# Nanobody candidates against a DUF4258 domain-containing protein

The target is a DUF4258 domain-containing protein from Bacillaceae, possibly one domain of a longer chain.

Target sequence: MKGKKKEIIKQIQKVLLNKDGIIRVGKHTKDHFIDRGYVRGDIVRCILSGQLNEVQIGWNFRLEKYTPKFVIEGKDLDDNPMVVVLSQDMENIYSVVTIMPPHDRSRFKNCI

Starting nanobody (VHH), the first parent: EVQLVESGGGLVQAGGSLRLSCVASGIEFSIHKMAWYRQPPGNERDWVATIWFDSTLYADSVKGRFTVSRDNAKNTLYLQMNSLEPEDTATYYCWDGDTQIWGQGTLVTVSS

The two are predicted to dock like this:
């Protein structure tokens, strides 16, 4: 399982580094970014520097089915810990499902 | 106005080295996905390398010989080209993935 998680995050990062790689952010998720003081660069930094903590199964509203959700823990532009949850909508497209504070609230001061 | 200006091209013997530069203006350089492409004479434009933050990806044909890097203080993207081969002869272009703007190109000619 640990080796598979490392392979999965490397593949996500590789897809996003290609010309056609897209990180999609919905309006609802974007509004939460602004309220918590995050910008797009924070999300990208988190994904590219991050580790895959787990794969969850969740409803994908776009595909109208349950799909894997990739829970990535990394760092924002200020090197503060951050969690980003991605779903894969297409081979080259990942959508940001949510941004979560770390489990320890003392490490996530921009959201409080 | 966004501008990308390449330099450092020229004539070099096979086995030699060159460093290309791309100076960017009008963008928040440090957070943009940046890439190098090349167009061999009479051929299509081919991807060479991508850099986004500290993450890099290379075309198989240049791995181990080319290194992409950046200097955020100078808003400059670099391509260090070592062990050059005649097949590396091309016009080299800088590309900003966030704005999709291209530079004008710099010609590299590798003689046998």
């Amino acid at each position: 399982m640990k080796g598979k998680k490392k392979e999965i995050i490397k593949q996500i990062q590789k897809v996003l580094l290609n010309k056609d790689g897209i990180i999609r952010v919905g309006k609802h998720t974007k509004d939460h970014f602004i309220d918590r003081g995050y910008v797009r660069g924070d999300i990208v930094r988190c994904i590219l520097s991050g580790q895959l903590n787990e794969v969850q199964i969740g409803w994908n509203f776009r595909l109208e089915k349950y799909t894997p959700k990739f829970v990535i823990e990394g760092k924002d532009l200020d090197d503060n810990p951050m969690v980003v949850v991605l779903s894969q909508d297409m081979e080259n497209i990942y959508s940001v499902v949510t941004i979560m504070p770390p489990h320890d609230r003392s490490r996530f001061k921009n959201c409080i | 106005e966004v501008q990308l200006v390449e330099s450092g091209g020229g004539l070099v013997q096979a086995g030699g080295s060159l460093r290309l530069s791309c100076v960017a203006s009008g963008i928040e350089f440090s957070i943009h996905k940046m890439a190098w492409y090349r167009q061999p004479p009479g051929n299509e434009r081919d991807w060479v390398a991508t850099i986004w933050f500290d993450s890099t990806l290379y075309a198989d044909s240049v791995k181990g010989r080319f290194t992409v890097s950046r200097d955020n203080a100078k808003n400059t993207l670099y391509l260090q080209m070592n062990s050059l081969e005649p097949e590396d002869t091309a016009t080299y272009y800088c590309w900003d993935g966030d704005t999709q703007i291209w530079g004008q190109g710099t010609l590299v000619t590798v003689s046998s």

Structures and rankings alike are computed, not measured: whether a replacement helps, hurts or changes nothing is a model's judgement, and real binding is unknown. Residues are numbered sequentially along each chain, not by an antibody scheme, and "the parent" is always the best design so far.

1. The first candidate carries two neighbouring CDR2 replacements, W52Y and F53Y, and ranks lower than the parent. In the parent, binder W52 lies against target L16, L17, V44 and L48, a greasy patch formed by two helices, while F53 covers V44, R45 and the loop residue L77. The model settles on no reliable placement for either tyrosine, so their new contacts can't be read. Tyrosine brings a polar hydroxyl to a mostly apolar surface, which may be part of the problem. The two replacements were made together, so neither can be blamed alone. The parent stays.

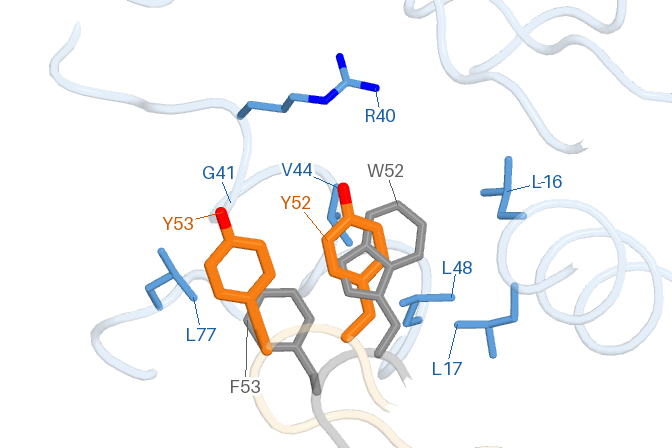
W52Y and F53Y, with the old side chains in gray, the new ones in orange and target residues including L16, L17, V44, L48 and L77 in blue. Only one of the repeated predictions is pictured each time, with dashes for its possible hydrogen bonds; the discussion ignores those that don't recur across predictions.

2. F53W, on the same parent, is inferior by the score. This CDR2 position keeps its aromatic character but gains a larger ring system. F53 rests on target V44, R45 and L77; for W53 the computed pose is too uncertain to show what replaces those contacts. Size is the plainest difference, so the extra bulk may be hard to accommodate here, though the contacts can't confirm it. F53 is kept.

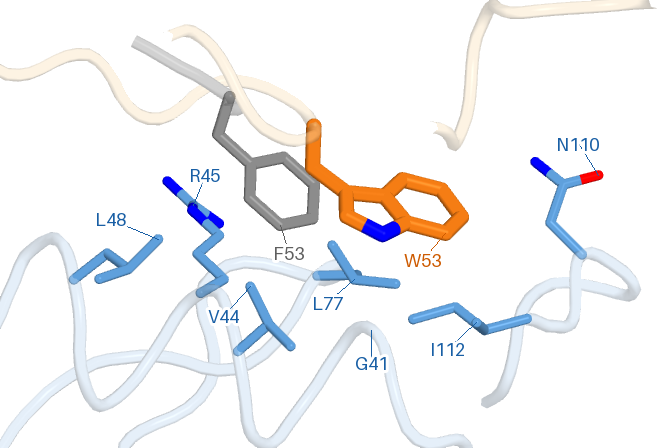
F53W beside target residues V44, R45, L48 and L77.

3. S55A, also in CDR2, is predicted to be advantageous, and the candidate ranks higher than the parent. Serine and alanine are close in size, and both touch the same target residue, L17, on the helix. What goes is a hydroxyl group. A likely reason for the gain is that alanine, being apolar, is a better match for a leucine side chain than serine is. The contacts themselves look unchanged, so they add little to that explanation. A55 is carried forward, and this design becomes the parent.

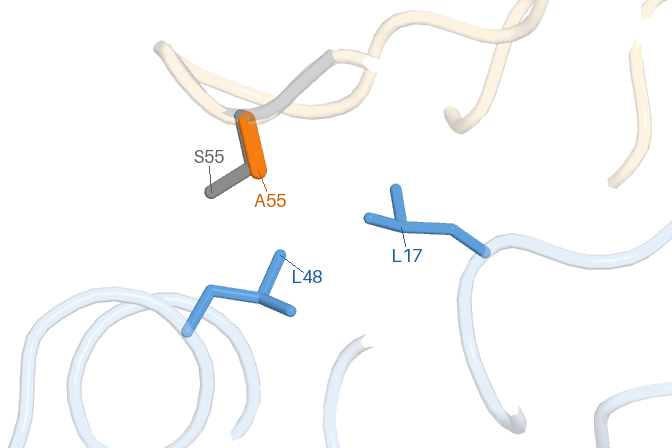
S55A next to target residues L17 and L48.

4. K33F, in CDR1, is predicted to be strongly damaging: the candidate falls far below the parent. K33 hydrogen-bonds through its side chain to the backbone of target L16, N18 and G21, where the helix gives way to a loop, and it also lies against L17. Phenylalanine can cover a leucine, but its side chain can't form hydrogen bonds of that kind. That loss probably matters, although the model gives no dependable pose for F33. K33 stays.

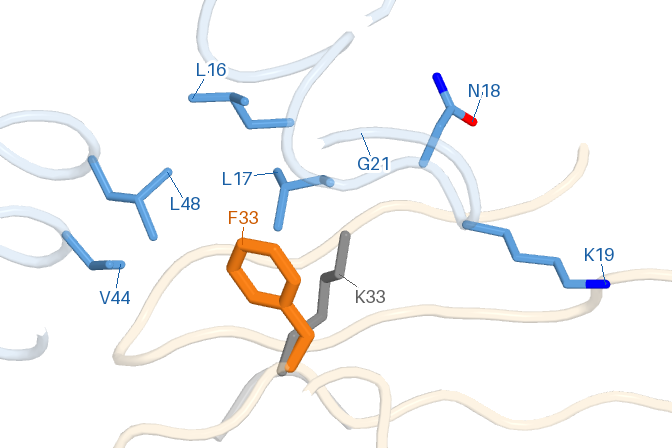
K33F, with the variant laid onto the earlier design's pose, near target residues L16, L17, N18 and G21.

5. This candidate pairs two CDR2 replacements, T50D and F53L, and the modelled interaction gets much weaker. T50 hydrogen-bonds to the backbone of target L17 and touches its side chain as well; F53 covers G41, V44, R45 and L77. Neither new residue is placed with confidence. Aspartate puts a negative charge beside a leucine, which looks unfavorable, whereas leucine at 53 at least remains apolar. Even so, the pair was tested only as a unit here, and the share of each is unknown. Both revert.

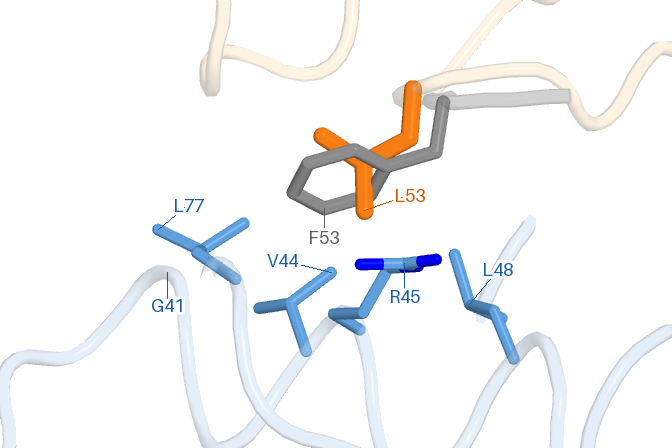
F53L beside target residues G41, V44, R45, L48 and L77.

6. H32Q in CDR1 and F53V in CDR2 arrive together, and the candidate is superior by the score. Residue 32 has no steady contact with the target before or after. V53 still covers V44 and R45 but gives up G41 and L77. Meanwhile two neighbours gain contacts: binder I31 now touches G41, and binder D54 forms a salt bridge with R45. The smaller side chain at 53 may leave room for these, but the pairing means that credit can't be assigned to F53V alone. Q32 and V53 join A55 in the new parent.

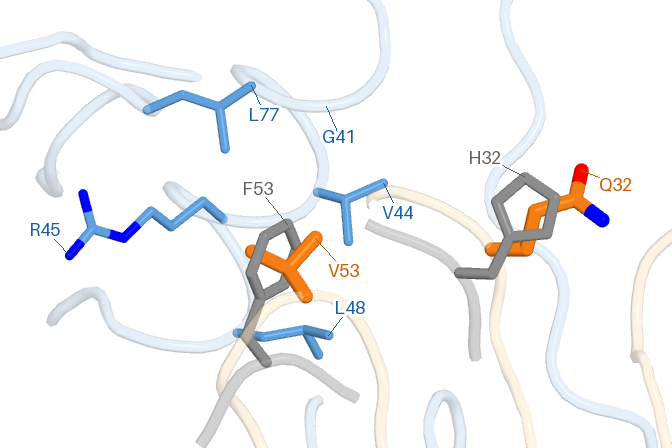
H32Q and F53V near target residues G41, V44, R45, L48 and L77.

7. V53G is predicted to be very harmful, dropping the candidate far below the parent. V53 had covered target V44 and R45. Glycine has no side chain with which to do so, and its flexibility may also loosen the CDR2 loop. No trustworthy pose emerges for G53, so the contact loss is inferred rather than seen. V53 remains.

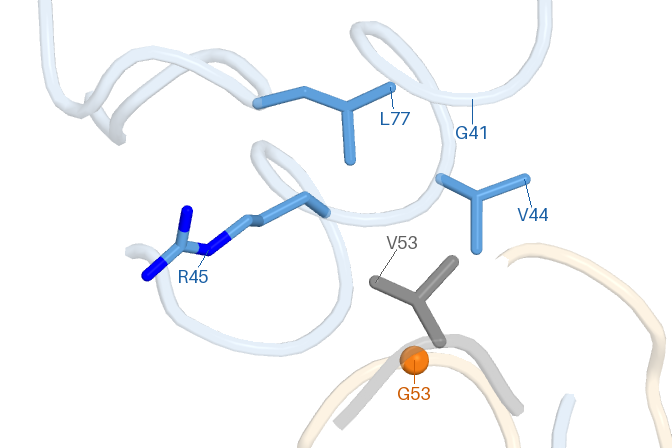
V53G beside target residues G41, V44, R45 and L77.

8. L57Y, near the end of CDR2, ranks far lower than the parent. On its own account the new residue looks well placed: L57 touches only target L17, while Y57 touches both K14 and L17. The losses are next door, where T50 no longer hydrogen-bonds to the backbone of L17 and A55 no longer touches that leucine. The larger aromatic side chain may be disturbing its neighbours, making its own extra contact a poor bargain. L57 is retained.

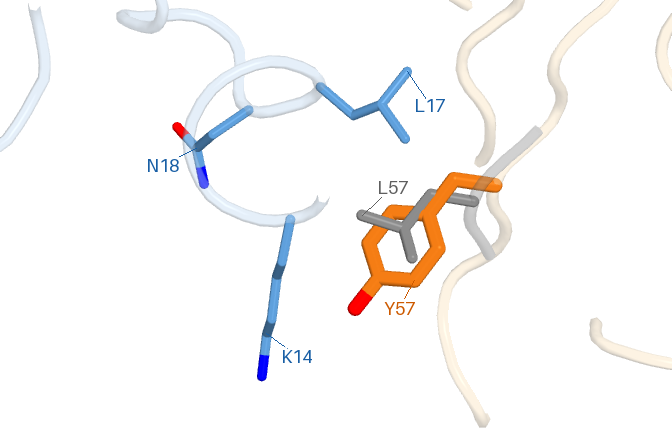
L57Y beside target residues K14, L17 and N18.

9. K33E returns to CDR1 and reverses the charge there; the result is predicted to be severely damaging. The parent's lysine hydrogen-bonds to the backbone of target L16, N18 and G21. With glutamate, the nanobody is modelled in a different pose, in which E33 forms a salt bridge with target K4. A new salt bridge is therefore no sign that the original site tolerates a negative charge. More likely, glutamate can't stand in for lysine there. The parent is unchanged.

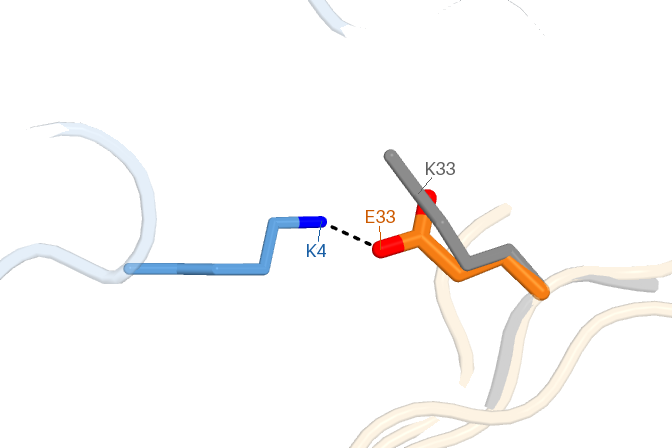
K33E near target residue K4, with the old binder laid onto the new pose.

10. T50N, a polar-for-polar replacement in CDR2, leaves the candidate far down the ranking relative to the parent. N50 keeps the side-chain hydrogen bond to the backbone of target L17 but no longer lies against the leucine itself, and nearby W52 loses its contact with L17 too. Threonine offers a small apolar methyl group along with its hydroxyl, while asparagine is more polar throughout. That could explain why keeping the hydrogen bond isn't enough. T50 stays.

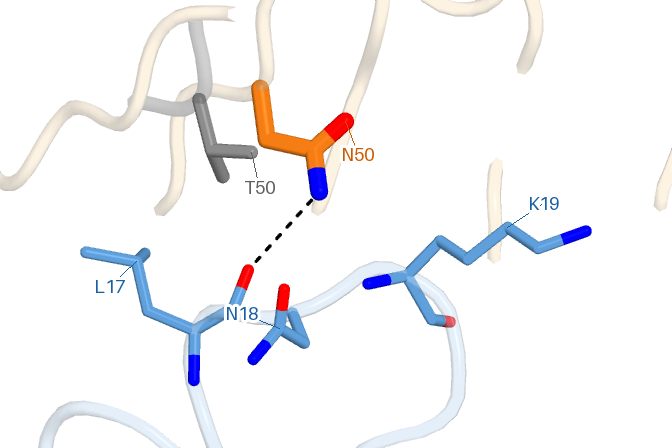
T50N beside target residues L17, N18 and K19.

11. K33F appears again, now in a parent that carries A55, Q32 and V53, and it is once more far inferior by the score. The parent's K33 makes the same contacts as before: hydrogen bonds to the backbone of target L16, N18 and G21, and contact with L17. F33 again has no reliable placement. The changed surroundings don't rescue an aromatic side chain that lacks lysine's charge and hydrogen-bonding ability. Lysine is kept.

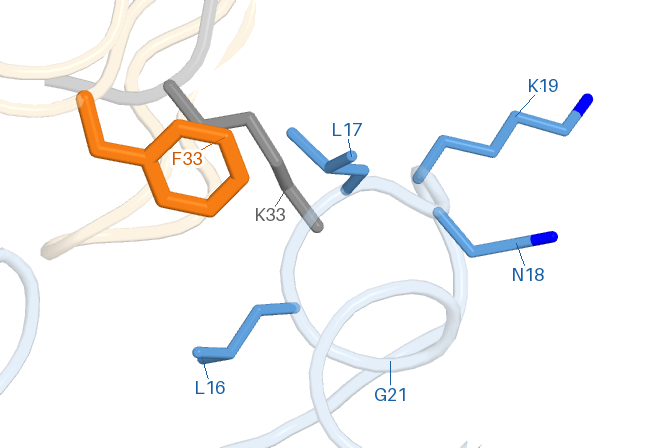
K33F beside target residues L16, L17, N18, K19 and G21.

12. With K33N, the predicted interaction becomes much weaker than the parent's. Asparagine is polar and can hydrogen-bond, but it is shorter than lysine and carries no positive charge. It may be unable to reach the backbone of L16, N18 and G21 as lysine does. Its modelled position is too unsure to check this directly. The parent keeps K33.

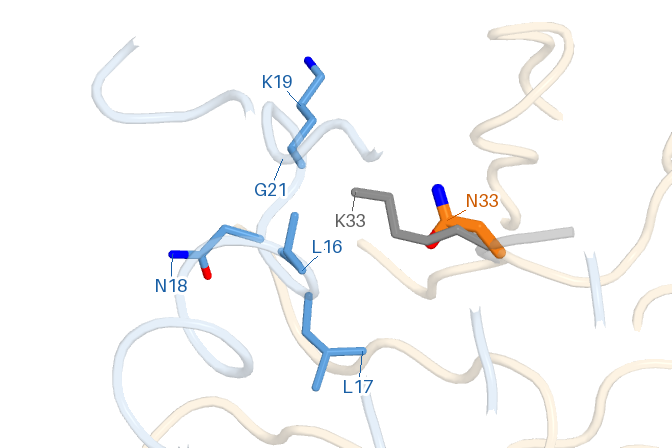
K33N, with the variant laid onto the earlier design's pose, near target residues L16, L17, N18, K19 and G21.

13. W95Y, in CDR3, is predicted to be harmless: the candidate ranks level with the parent. W95 lies against the side chain of target K19 in the loop, whereas Y95 has no lasting contact with the target. Losing that contact without a change in rank suggests that it contributes little to the prediction. With no gain to carry forward, the parent keeps W95.

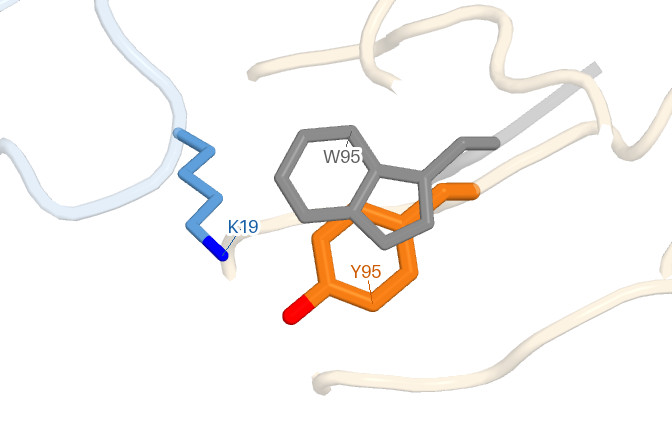
W95Y near target residue K19.

14. T50D, this time without a second replacement, is predicted to be highly damaging. T50 combines a hydrogen bond to the backbone of target L17 with contact against that residue's side chain. Aspartate is close to threonine in size but negatively charged, and a charge facing a leucine is a likely liability. The model finds no dependable position for D50, so the exact loss stays unclear. T50 is retained.

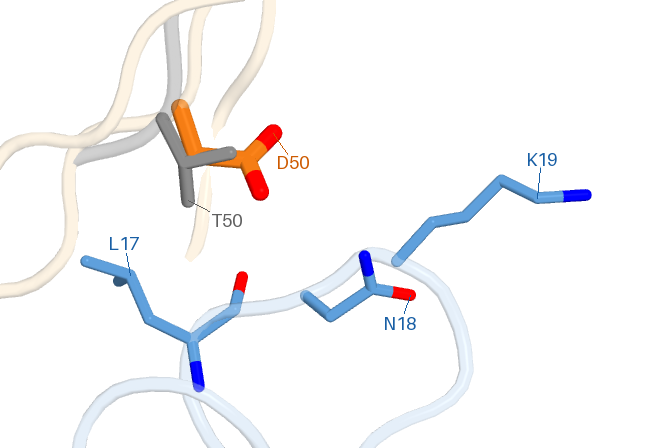
T50D beside target residues L17, N18 and K19.

15. V53P and D54R change adjacent CDR2 residues together, and the candidate ranks far below the parent. V53 covers target V44 and R45, while D54 forms a salt bridge with R45. Arginine at 54 would set positive charge against positive charge, and proline could stiffen the loop in an unsuitable shape. Neither new residue is confidently placed, and the effects can't be separated. Both original residues stay.

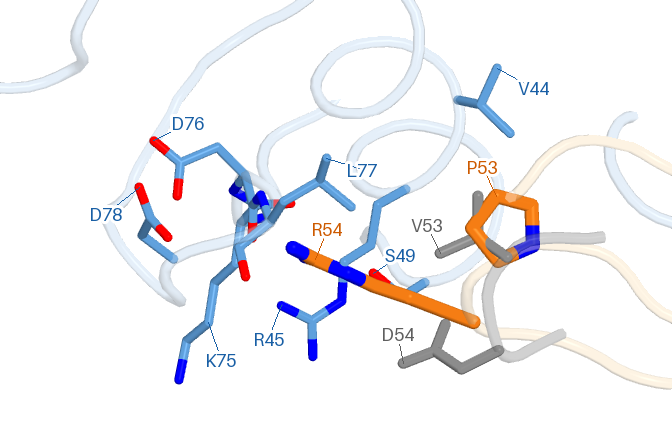
V53P and D54R, with the variant laid onto the earlier design's pose, near target residues including V44, R45 and L77.

16. L57W is much inferior by the score. As a tryptophan, residue 57 touches both K14 and L17 of the target, where leucine touches L17 alone. Elsewhere, binder I31 loses its contact with G41. The bulky ring system may shift the binder slightly, but the contacts don't fully explain so large a drop. L57 stays in the parent.

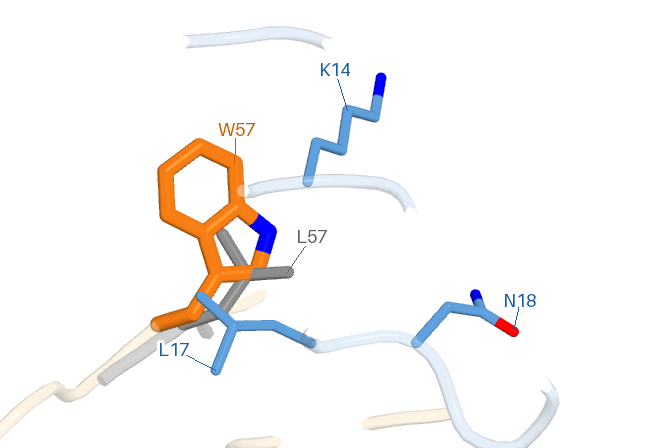
L57W beside target residues K14, L17 and N18.

17. W52F and D54Y, both in CDR2, are together predicted to be very harmful. W52 reaches target L16, L17, I23, V44 and L48, and D54 pairs with R45 through opposite charges. Phenylalanine is apolar but smaller than tryptophan, so it may cover less of that patch; tyrosine has no negative charge to offer R45. Neither pose is reliable, and the damage can't be divided between the two. The parent is unchanged.

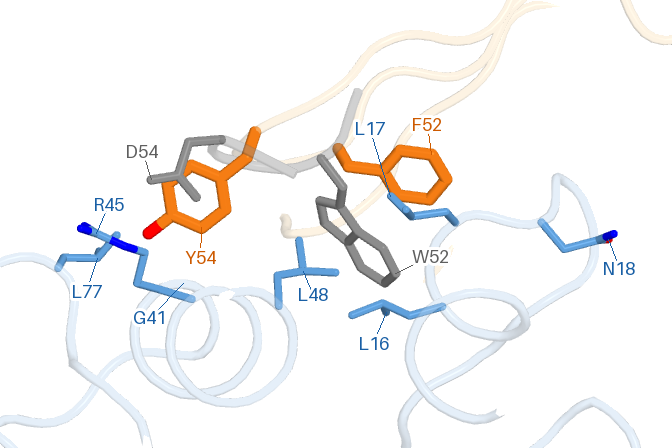
W52F and D54Y near target residues including L16, L17, R45 and L48.

18. I31D, in CDR1, is predicted to be helpful, and the candidate ranks higher than the parent. I31 touched only target G41. D31 touches R40 and G41, forms a salt bridge with R40 and hydrogen-bonds through its side chain to the backbone of G41. Framework residue Y37 also gains contact with K19. A negative charge beside an arginine is a plausible reason for the gain. D31 is carried forward.

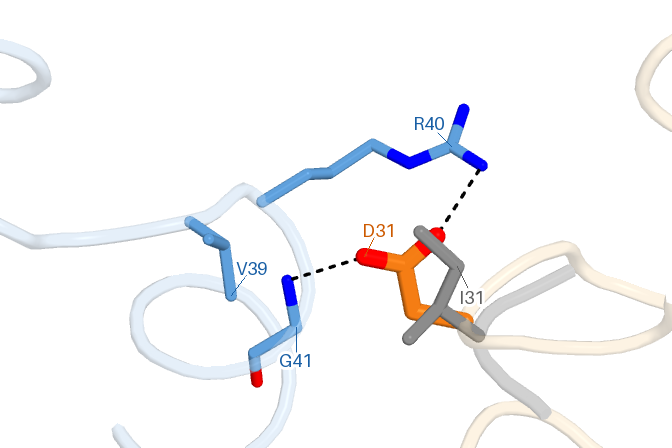
I31D beside target residues V39, R40 and G41.

The overall best design is therefore the one carrying I31D, H32Q, F53V and S55A. It ranks far higher than the starting nanobody, and its interface is predicted with confidence.

Final design: EVQLVESGGGLVQAGGSLRLSCVASGIEFSDQKMAWYRQPPGNERDWVATIWVDATLYADSVKGRFTVSRDNAKNTLYLQMNSLEPEDTATYYCWDGDTQIWGQGTLVTVSS

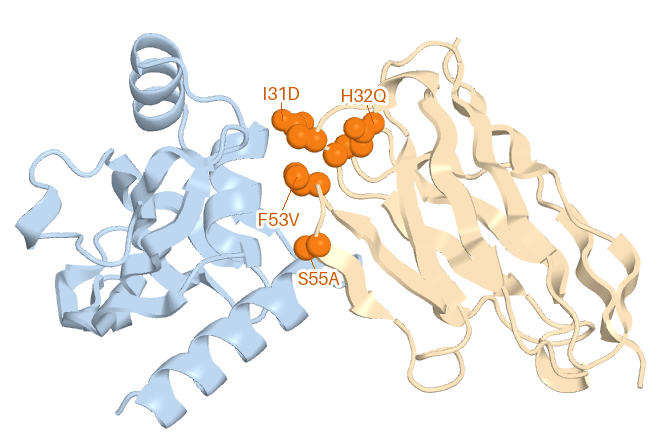
The whole final complex, with the target in pale blue, the binder in pale orange and the side chains that differ from the start as orange spheres.

## What this target wants from a binder

The predictions favor a compact CDR2 surface over the target's apolar helix patch, with charged or hydrogen-bonding groups around it. At 50, threonine is best among the residues tried: aspartate and asparagine both rank far lower, the latter even with its hydrogen bond intact. At 55, small, apolar alanine is preferred to serine. At 57, leucine is favored over tyrosine and tryptophan, whose added contacts don't compensate. W52 covers much of the patch and is best left alone, though its replacements were only ever tested alongside others.

Position 53 seems to want a modest apolar side chain. Valine arrived in a favorable pair, tryptophan ranked lower and glycine far lower; tyrosine, leucine and proline were seen only in unfavorable pairs.

Charge matters around the edge. K33 should stay lysine, since phenylalanine, glutamate and asparagine all fall far behind. Aspartate at 31 suits R40, and D54 suits R45, although the replacements at 54 were never isolated. D98 in CDR3 also forms a predicted salt bridge with R40, but it was never varied. W95 appears more negotiable, as tyrosine ranks level with it.

What to avoid, on these predictions, is a negative charge at 50 or 33, large aromatics at 57, and a bare glycine at 53. New contacts shouldn't be counted in isolation, because a replacement can gain one while its neighbours lose theirs.